# A minibinder against a putative pre-16S rRNA nuclease

The binder covered a mostly helical surface of a putative pre-16S rRNA nuclease from a Myxococcales bacterium, where a hydrophobic patch lay among arginines and glutamines. All structures and effects described here are model predictions, untested by experiment.

Target: MTRYLAVDLGARKTGLAWCGATHLVEALDVVPTAQLSQAIRRWVTDLEIDILVYGLPLRAGKLAGAAKKVRREARLMAAQFELPVEFVDETGTTDEAMQRPGSKGLDARAAALILQRYLDQGPWRPERKTDG

Starting binder, 70 residues: MLTEEEKLEAFRRMAKYARAFERVADEREENGDVYVSMKPYATPEFKELADFLDDNNLWPEFFKYYDAIQ

Each candidate carried several replacements in the binder and was compared with the parent sequence, the best design up to that point.

## The rim of the hydrophobic patch

With M38S/P60E, predicted binding was reduced. The binder's Ser38 rested against the target's Ala79, which methionine had only grazed, and Glu60 kept proline's contact with the target's Ala34. The binder's Asp54 lost its hydrogen bond to the target's Gln80, a possible indirect cost.

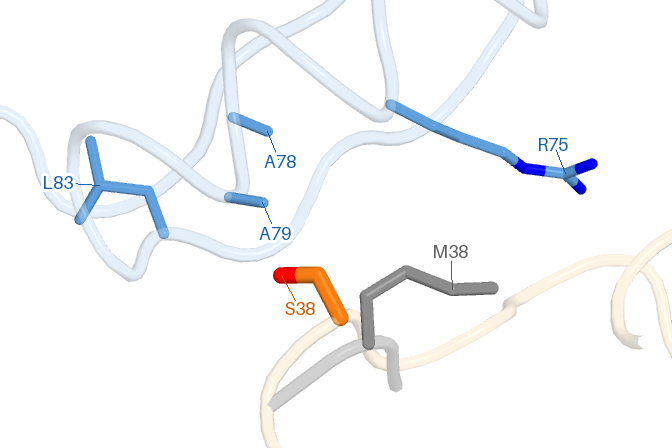
M38S near the target's Arg75 and Ala79, with the old side chain in gray, the new in orange and target residues in blue. Dashes in these pictures mark polar contacts in a single prediction; the description keeps to bonds found in a majority of the models.

D54P/Y66A strongly underperformed in silico. The binder's Asp54 had formed hydrogen bonds to the target's Ser37, Gln38 and Gln80 and a salt bridge to Arg41. Proline, which also disrupts helices, only touched Ser37, while Ala66 hardly reached the target's Arg72, where tyrosine had rested.

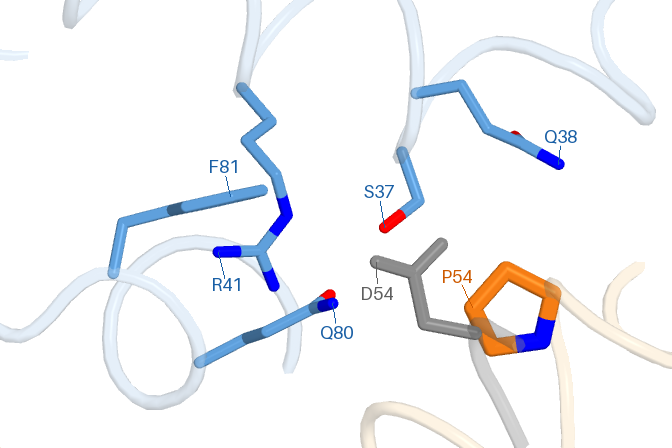
D54P beside the target's Ser37, Gln38, Arg41 and Gln80.

The predicted effect of E22Q/E29Y/D51E was negative. The original acids had paired with the target's arginines: Glu22 with Arg72, Glu29 with Arg71 and Arg75, and Asp51 with Arg41. These salt bridges all vanished, and Tyr29's contacts with the target's Leu63, Trp124 and Pro126 apparently did not compensate.

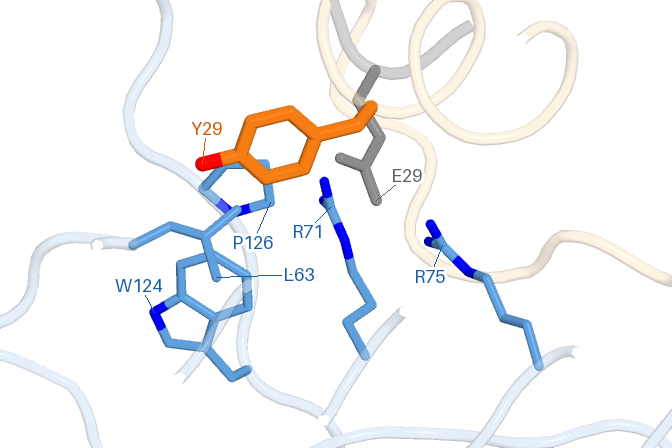
E29Y among the target's Leu63, Arg71, Arg75, Trp124 and Pro126.

F46M/D54H left predicted binding essentially unchanged. Met46 only brushed the target's Leu76 and Ala79, which phenylalanine had covered. His54 gave up the salt bridge but lay against the target's Ser37, Gln38, Arg41 and Gln80, with hydrogen bonds to each. Gains and losses may have cancelled.

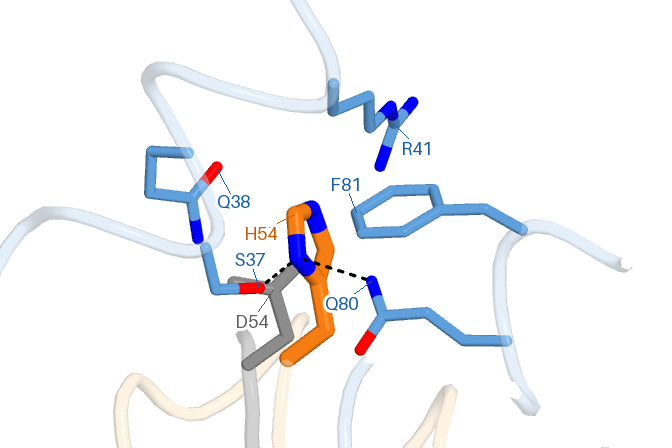
D54H beside the target's Ser37, Gln38, Arg41 and Gln80.

E22R/E29P/N31S was far less likely to bind, by the model. No reliable complex emerged, so explanations are tentative. The candidate removed acids facing the target's arginines, added a positive charge and put proline in helix 1; the binder's Asn31 had made no steady contact.

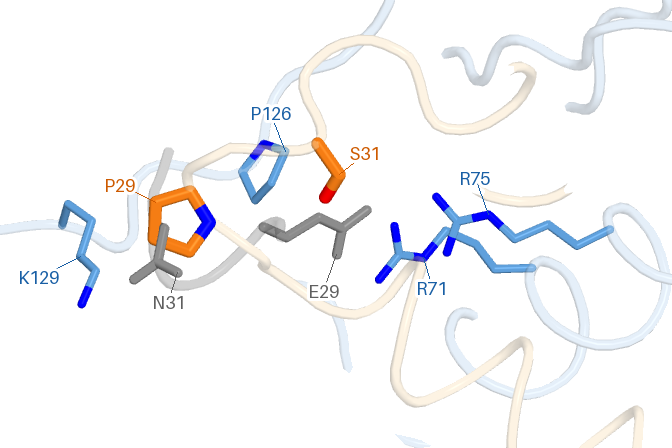
E29P/N31S overlaid on the parent's pose, near the target's Arg71, Arg75 and Lys129.

Predicted binding was greatly reduced by F46M/K47H. Met46 again made little contact, and His47 replaced lysine's salt bridge to the target's Glu82 with a hydrogen bond. The binder's Trp59 also lost its hydrogen bond to the target's Gln80. Since F46M had been tolerated alongside D54H, its accompanying replacement seemed to matter.

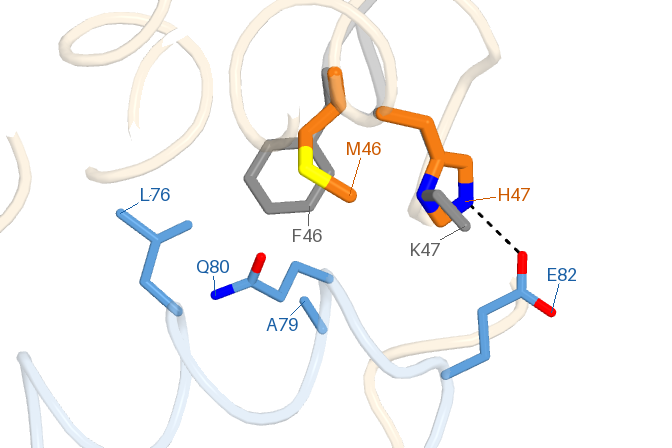
F46M/K47H near the target's Leu76, Ala79, Gln80 and Glu82.

A18P/M38F/A42P was expected to be a much weaker binder and could not be placed reliably. The binder's Ala18 had touched the target's Leu76, whereas Met38 and Ala42 had only skimmed the surface. Proline may have distorted helix 1.

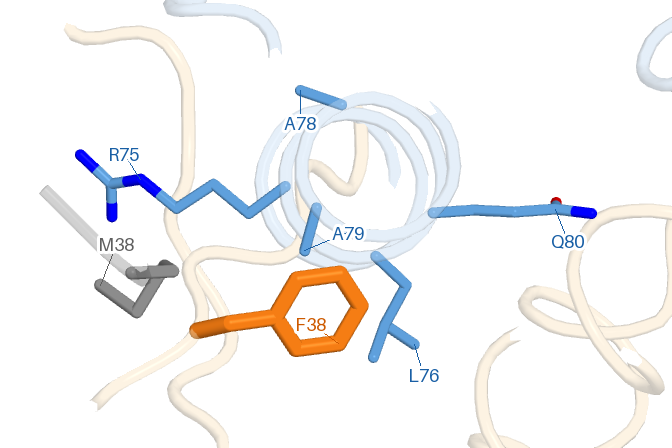
M38F overlaid on the parent's pose, near the target's Arg75 and Ala79.

## Helices 2 and 3

A50M/D54H outperformed the parent sequence in silico and took its place. Alanine had touched only the target's Gln80; the longer Met50 also reached Ala79. His54 kept hydrogen bonds to the target's Ser37 and Gln38 and extended to Phe81, although the binder's Phe46 lost its contacts. Fuller coverage around Gln80 plausibly helped, but neither replacement was tested alone.

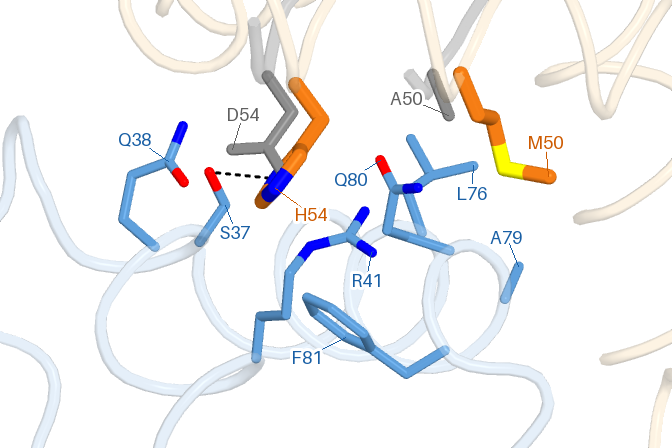
A50M/D54H around the target's Ser37, Gln38, Ala79, Gln80 and Phe81.

For M50E/W59S, the predicted effect was strongly negative, and the binder's position became uncertain. Its Trp59 had covered the target's Leu76, Met77 and Gln80, a span serine cannot match. Glu50 would also bring charge to a site that methionine had filled.

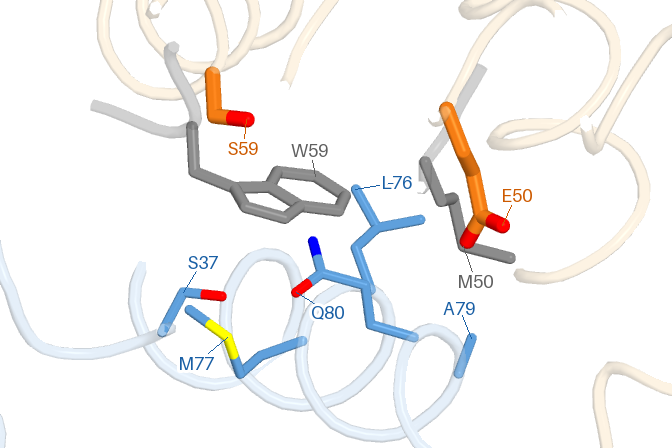
M50E/W59S facing the target's Leu76, Met77, Ala79 and Gln80.

D51N/P60H/D67H improved predicted binding and became the parent sequence. Asn51 kept aspartate's hydrogen bond to the target's Gln80, and His60 touched Thr33 as well as Ala34. The binder's Asp67 had paired with the target's Arg72 but sat near the like-charged Glu73. His67 hydrogen-bonded to both, suggesting that a largely neutral donor and acceptor suited this mixed-charge site.

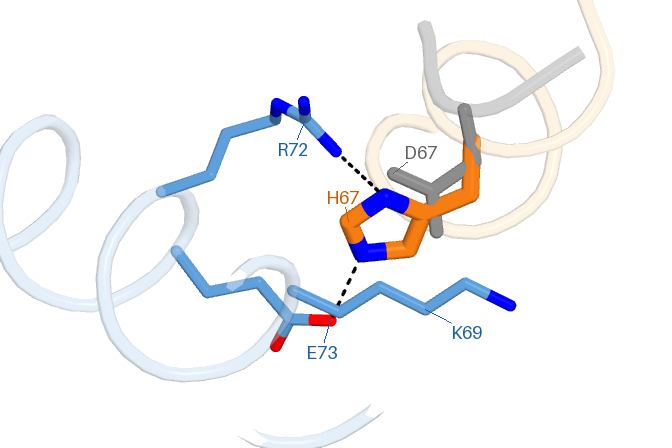
D67H beside the target's Lys69, Arg72 and Glu73.

A18S/N57Q/W59R underperformed by a wide margin in silico. Ser18 still touched the target's Leu76, but Gln57 lost asparagine's hydrogen bond to Gln35. Arg59 formed hydrogen bonds to the target's Gln80 and the Leu76 backbone, yet lacked tryptophan's broad contact with Leu76 and Met77, probably a costly exchange.

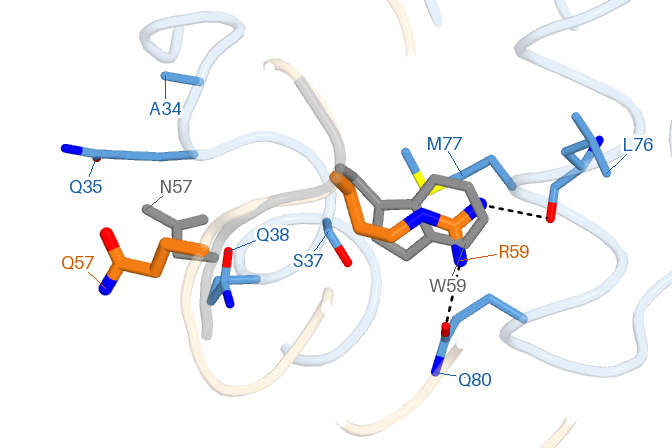
N57Q/W59R near the target's Gln35, Leu76, Met77 and Gln80.

## Helix 1 and the flanking polar sites

E22F/D33L was expected to be a weaker binder. Phe22 lay against the target's Arg72 and Leu76 but could not keep glutamate's salt bridge, and the binder's Ala18 and Tyr66 lost their contacts there. Binder position 33 made no steady contact before or after.

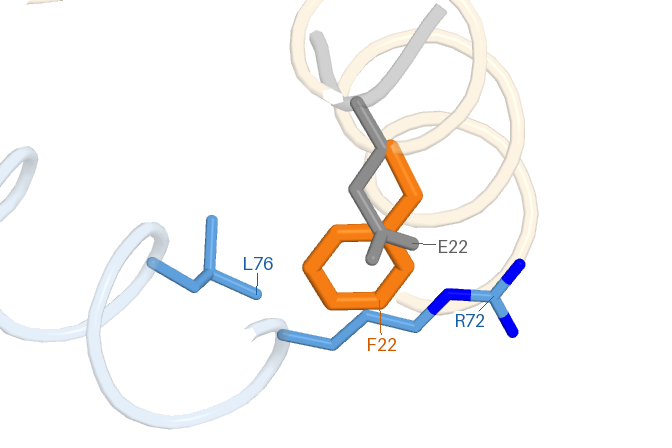
E22F beside the target's Arg72 and Leu76.

With E9D/E30A/S37E, predicted binding stayed about the same, and the parent sequence was kept. Binder positions 9 and 37 lay outside the interface, and Glu30 had only brushed the target's Arg128 and Lys129, so there was apparently little to lose.

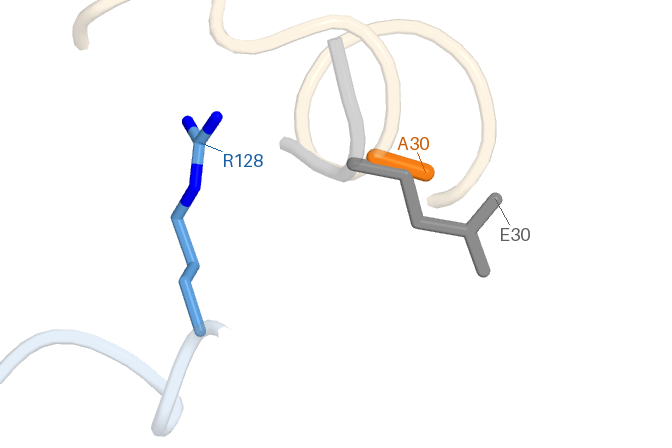
E30A near the target's Arg128.

H54F/H67E was much less likely to bind, by the model. Phe54 kept much of histidine's footprint but lost the hydrogen bond to the target's Ser37 and the contact with Gln80. Glu67 formed a salt bridge to the target's Arg72 but no longer engaged Glu73. Histidine's polar ring may have mattered at either site.

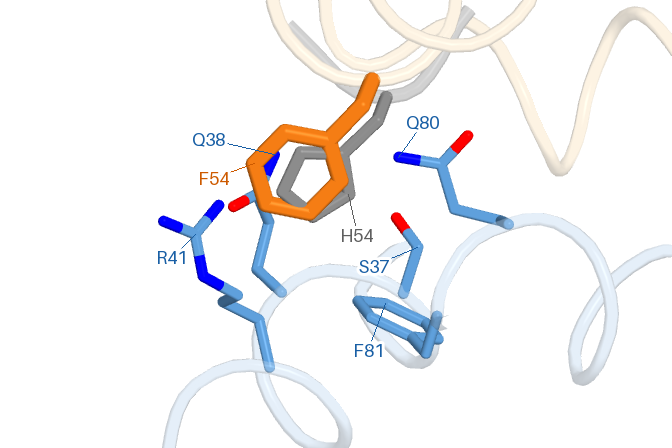
H54F among the target's Ser37, Gln38, Arg41, Gln80 and Phe81.

E22S/A25P/E29Q had a large negative predicted effect and yielded no dependable complex. It removed acids that had paired with the target's Arg71, Arg72 and Arg75. It also put a potentially helix-breaking proline where the binder's Ala25 had met the target's Arg75.

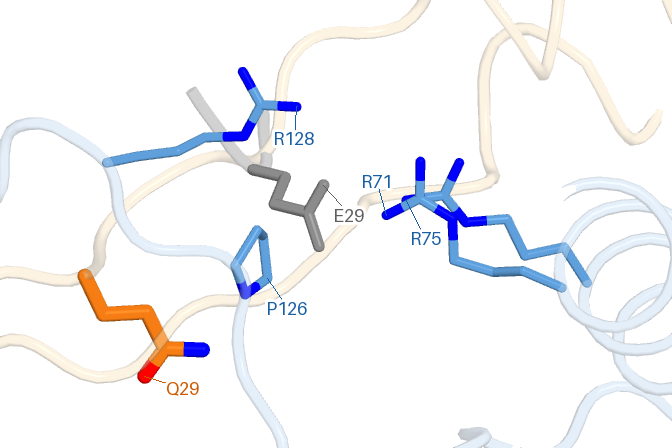
E29Q overlaid on the parent's pose, near the target's Arg71, Arg75 and Pro126.

Predicted binding fell sharply with A18K/E22R/E30N, and the model could not settle on a placement. Lys18 may have crowded the target's Leu76, and Arg22 may have repelled Arg72. The binder's Glu30 had already appeared dispensable.

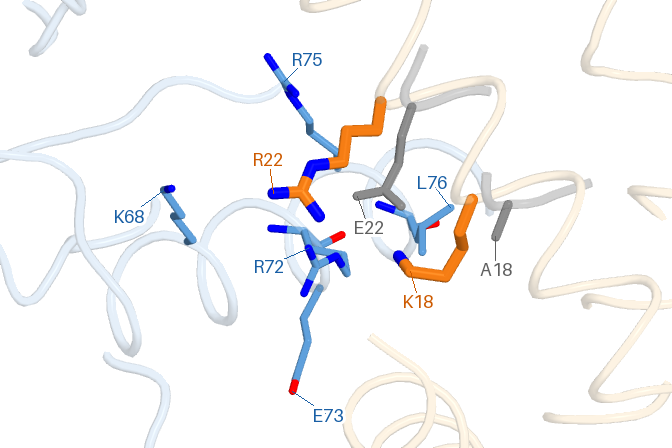
A18K/E22R overlaid on the parent's pose, near the target's Arg72 and Leu76.

M50V/H60P/H67D underperformed heavily in silico. The shorter Val50 no longer reached the target's Ala79, and Pro60 lost Thr33. Asp67 formed salt bridges to the target's Lys69 and Arg72 but gave up the hydrogen bond to Glu73, so charge pairing apparently did not offset the lost coverage.

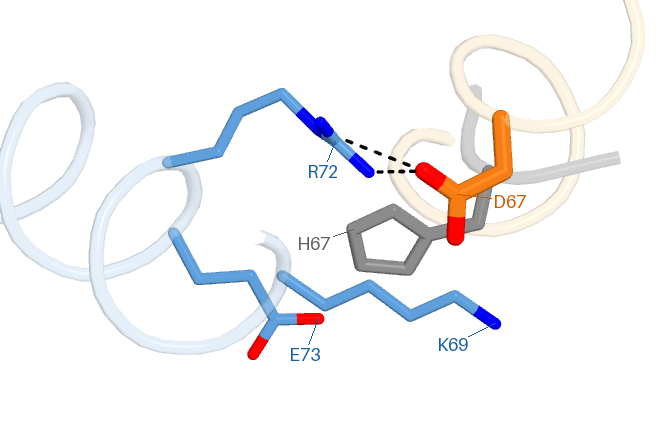
H67D beside the target's Lys69, Arg72 and Glu73.

E22K/E29Q/N57I reduced predicted binding. Lys22 put a positive charge beside the target's Arg72, where glutamate had formed a salt bridge. Gln29 held the target's Arg71 and Arg75 through hydrogen bonds instead of charge pairs, and Ile57 lost the hydrogen bond to Gln35.

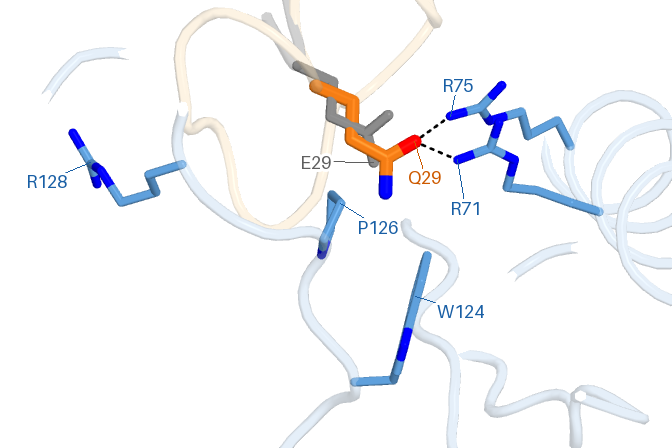
E29Q near the target's Arg71, Arg75 and Pro126.

## The whole interface

The best design carried A50M/D51N/D54H/P60H/D67H and was expected to be a much stronger binder than the starting sequence.

Final binder: MLTEEEKLEAFRRMAKYARAFERVADEREENGDVYVSMKPYATPEFKELMNFLHDNNLWHEFFKYYHAIQ

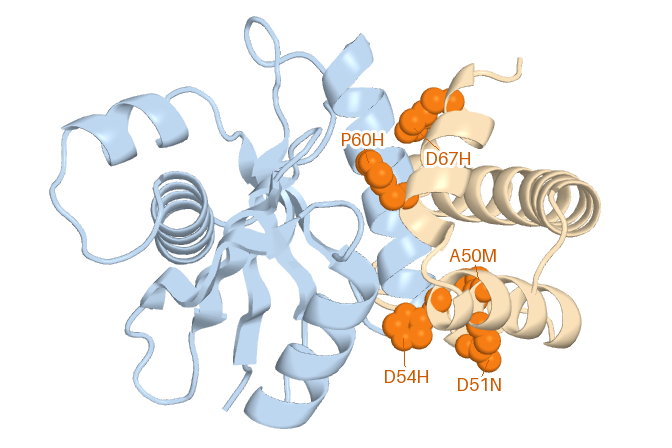
The final complex, with the target in pale blue, the binder in pale orange and the replaced side chains as orange spheres.

Because replacements came in groups, preferences at single positions remain inferences. The predictions favored hydrophobic cover over the target's Leu76, Met77 and Ala79, supplied by the binder's Trp59, Phe63, Phe21 and Met50, with a small Ala18 alongside. They favored acids at binder positions 22 and 29, joined by Asp26, opposite the target's Arg71, Arg72 and Arg75, and Lys47 opposite its Glu82.

At the polar edges, the model preferred side chains that combine surface contact with hydrogen bonding: the binder's His54 by the target's Ser37 and Gln38, and His67 across Arg72 and Glu73. The binder's Asn51 and Asn57 added hydrogen bonds to the target's glutamines, and His60 covered its Thr33 and Ala34.

The predictions argued against adding prolines within the binder's helices, placing positive charge opposite the target's arginines, and putting small or charged side chains at binder positions 50 and 59.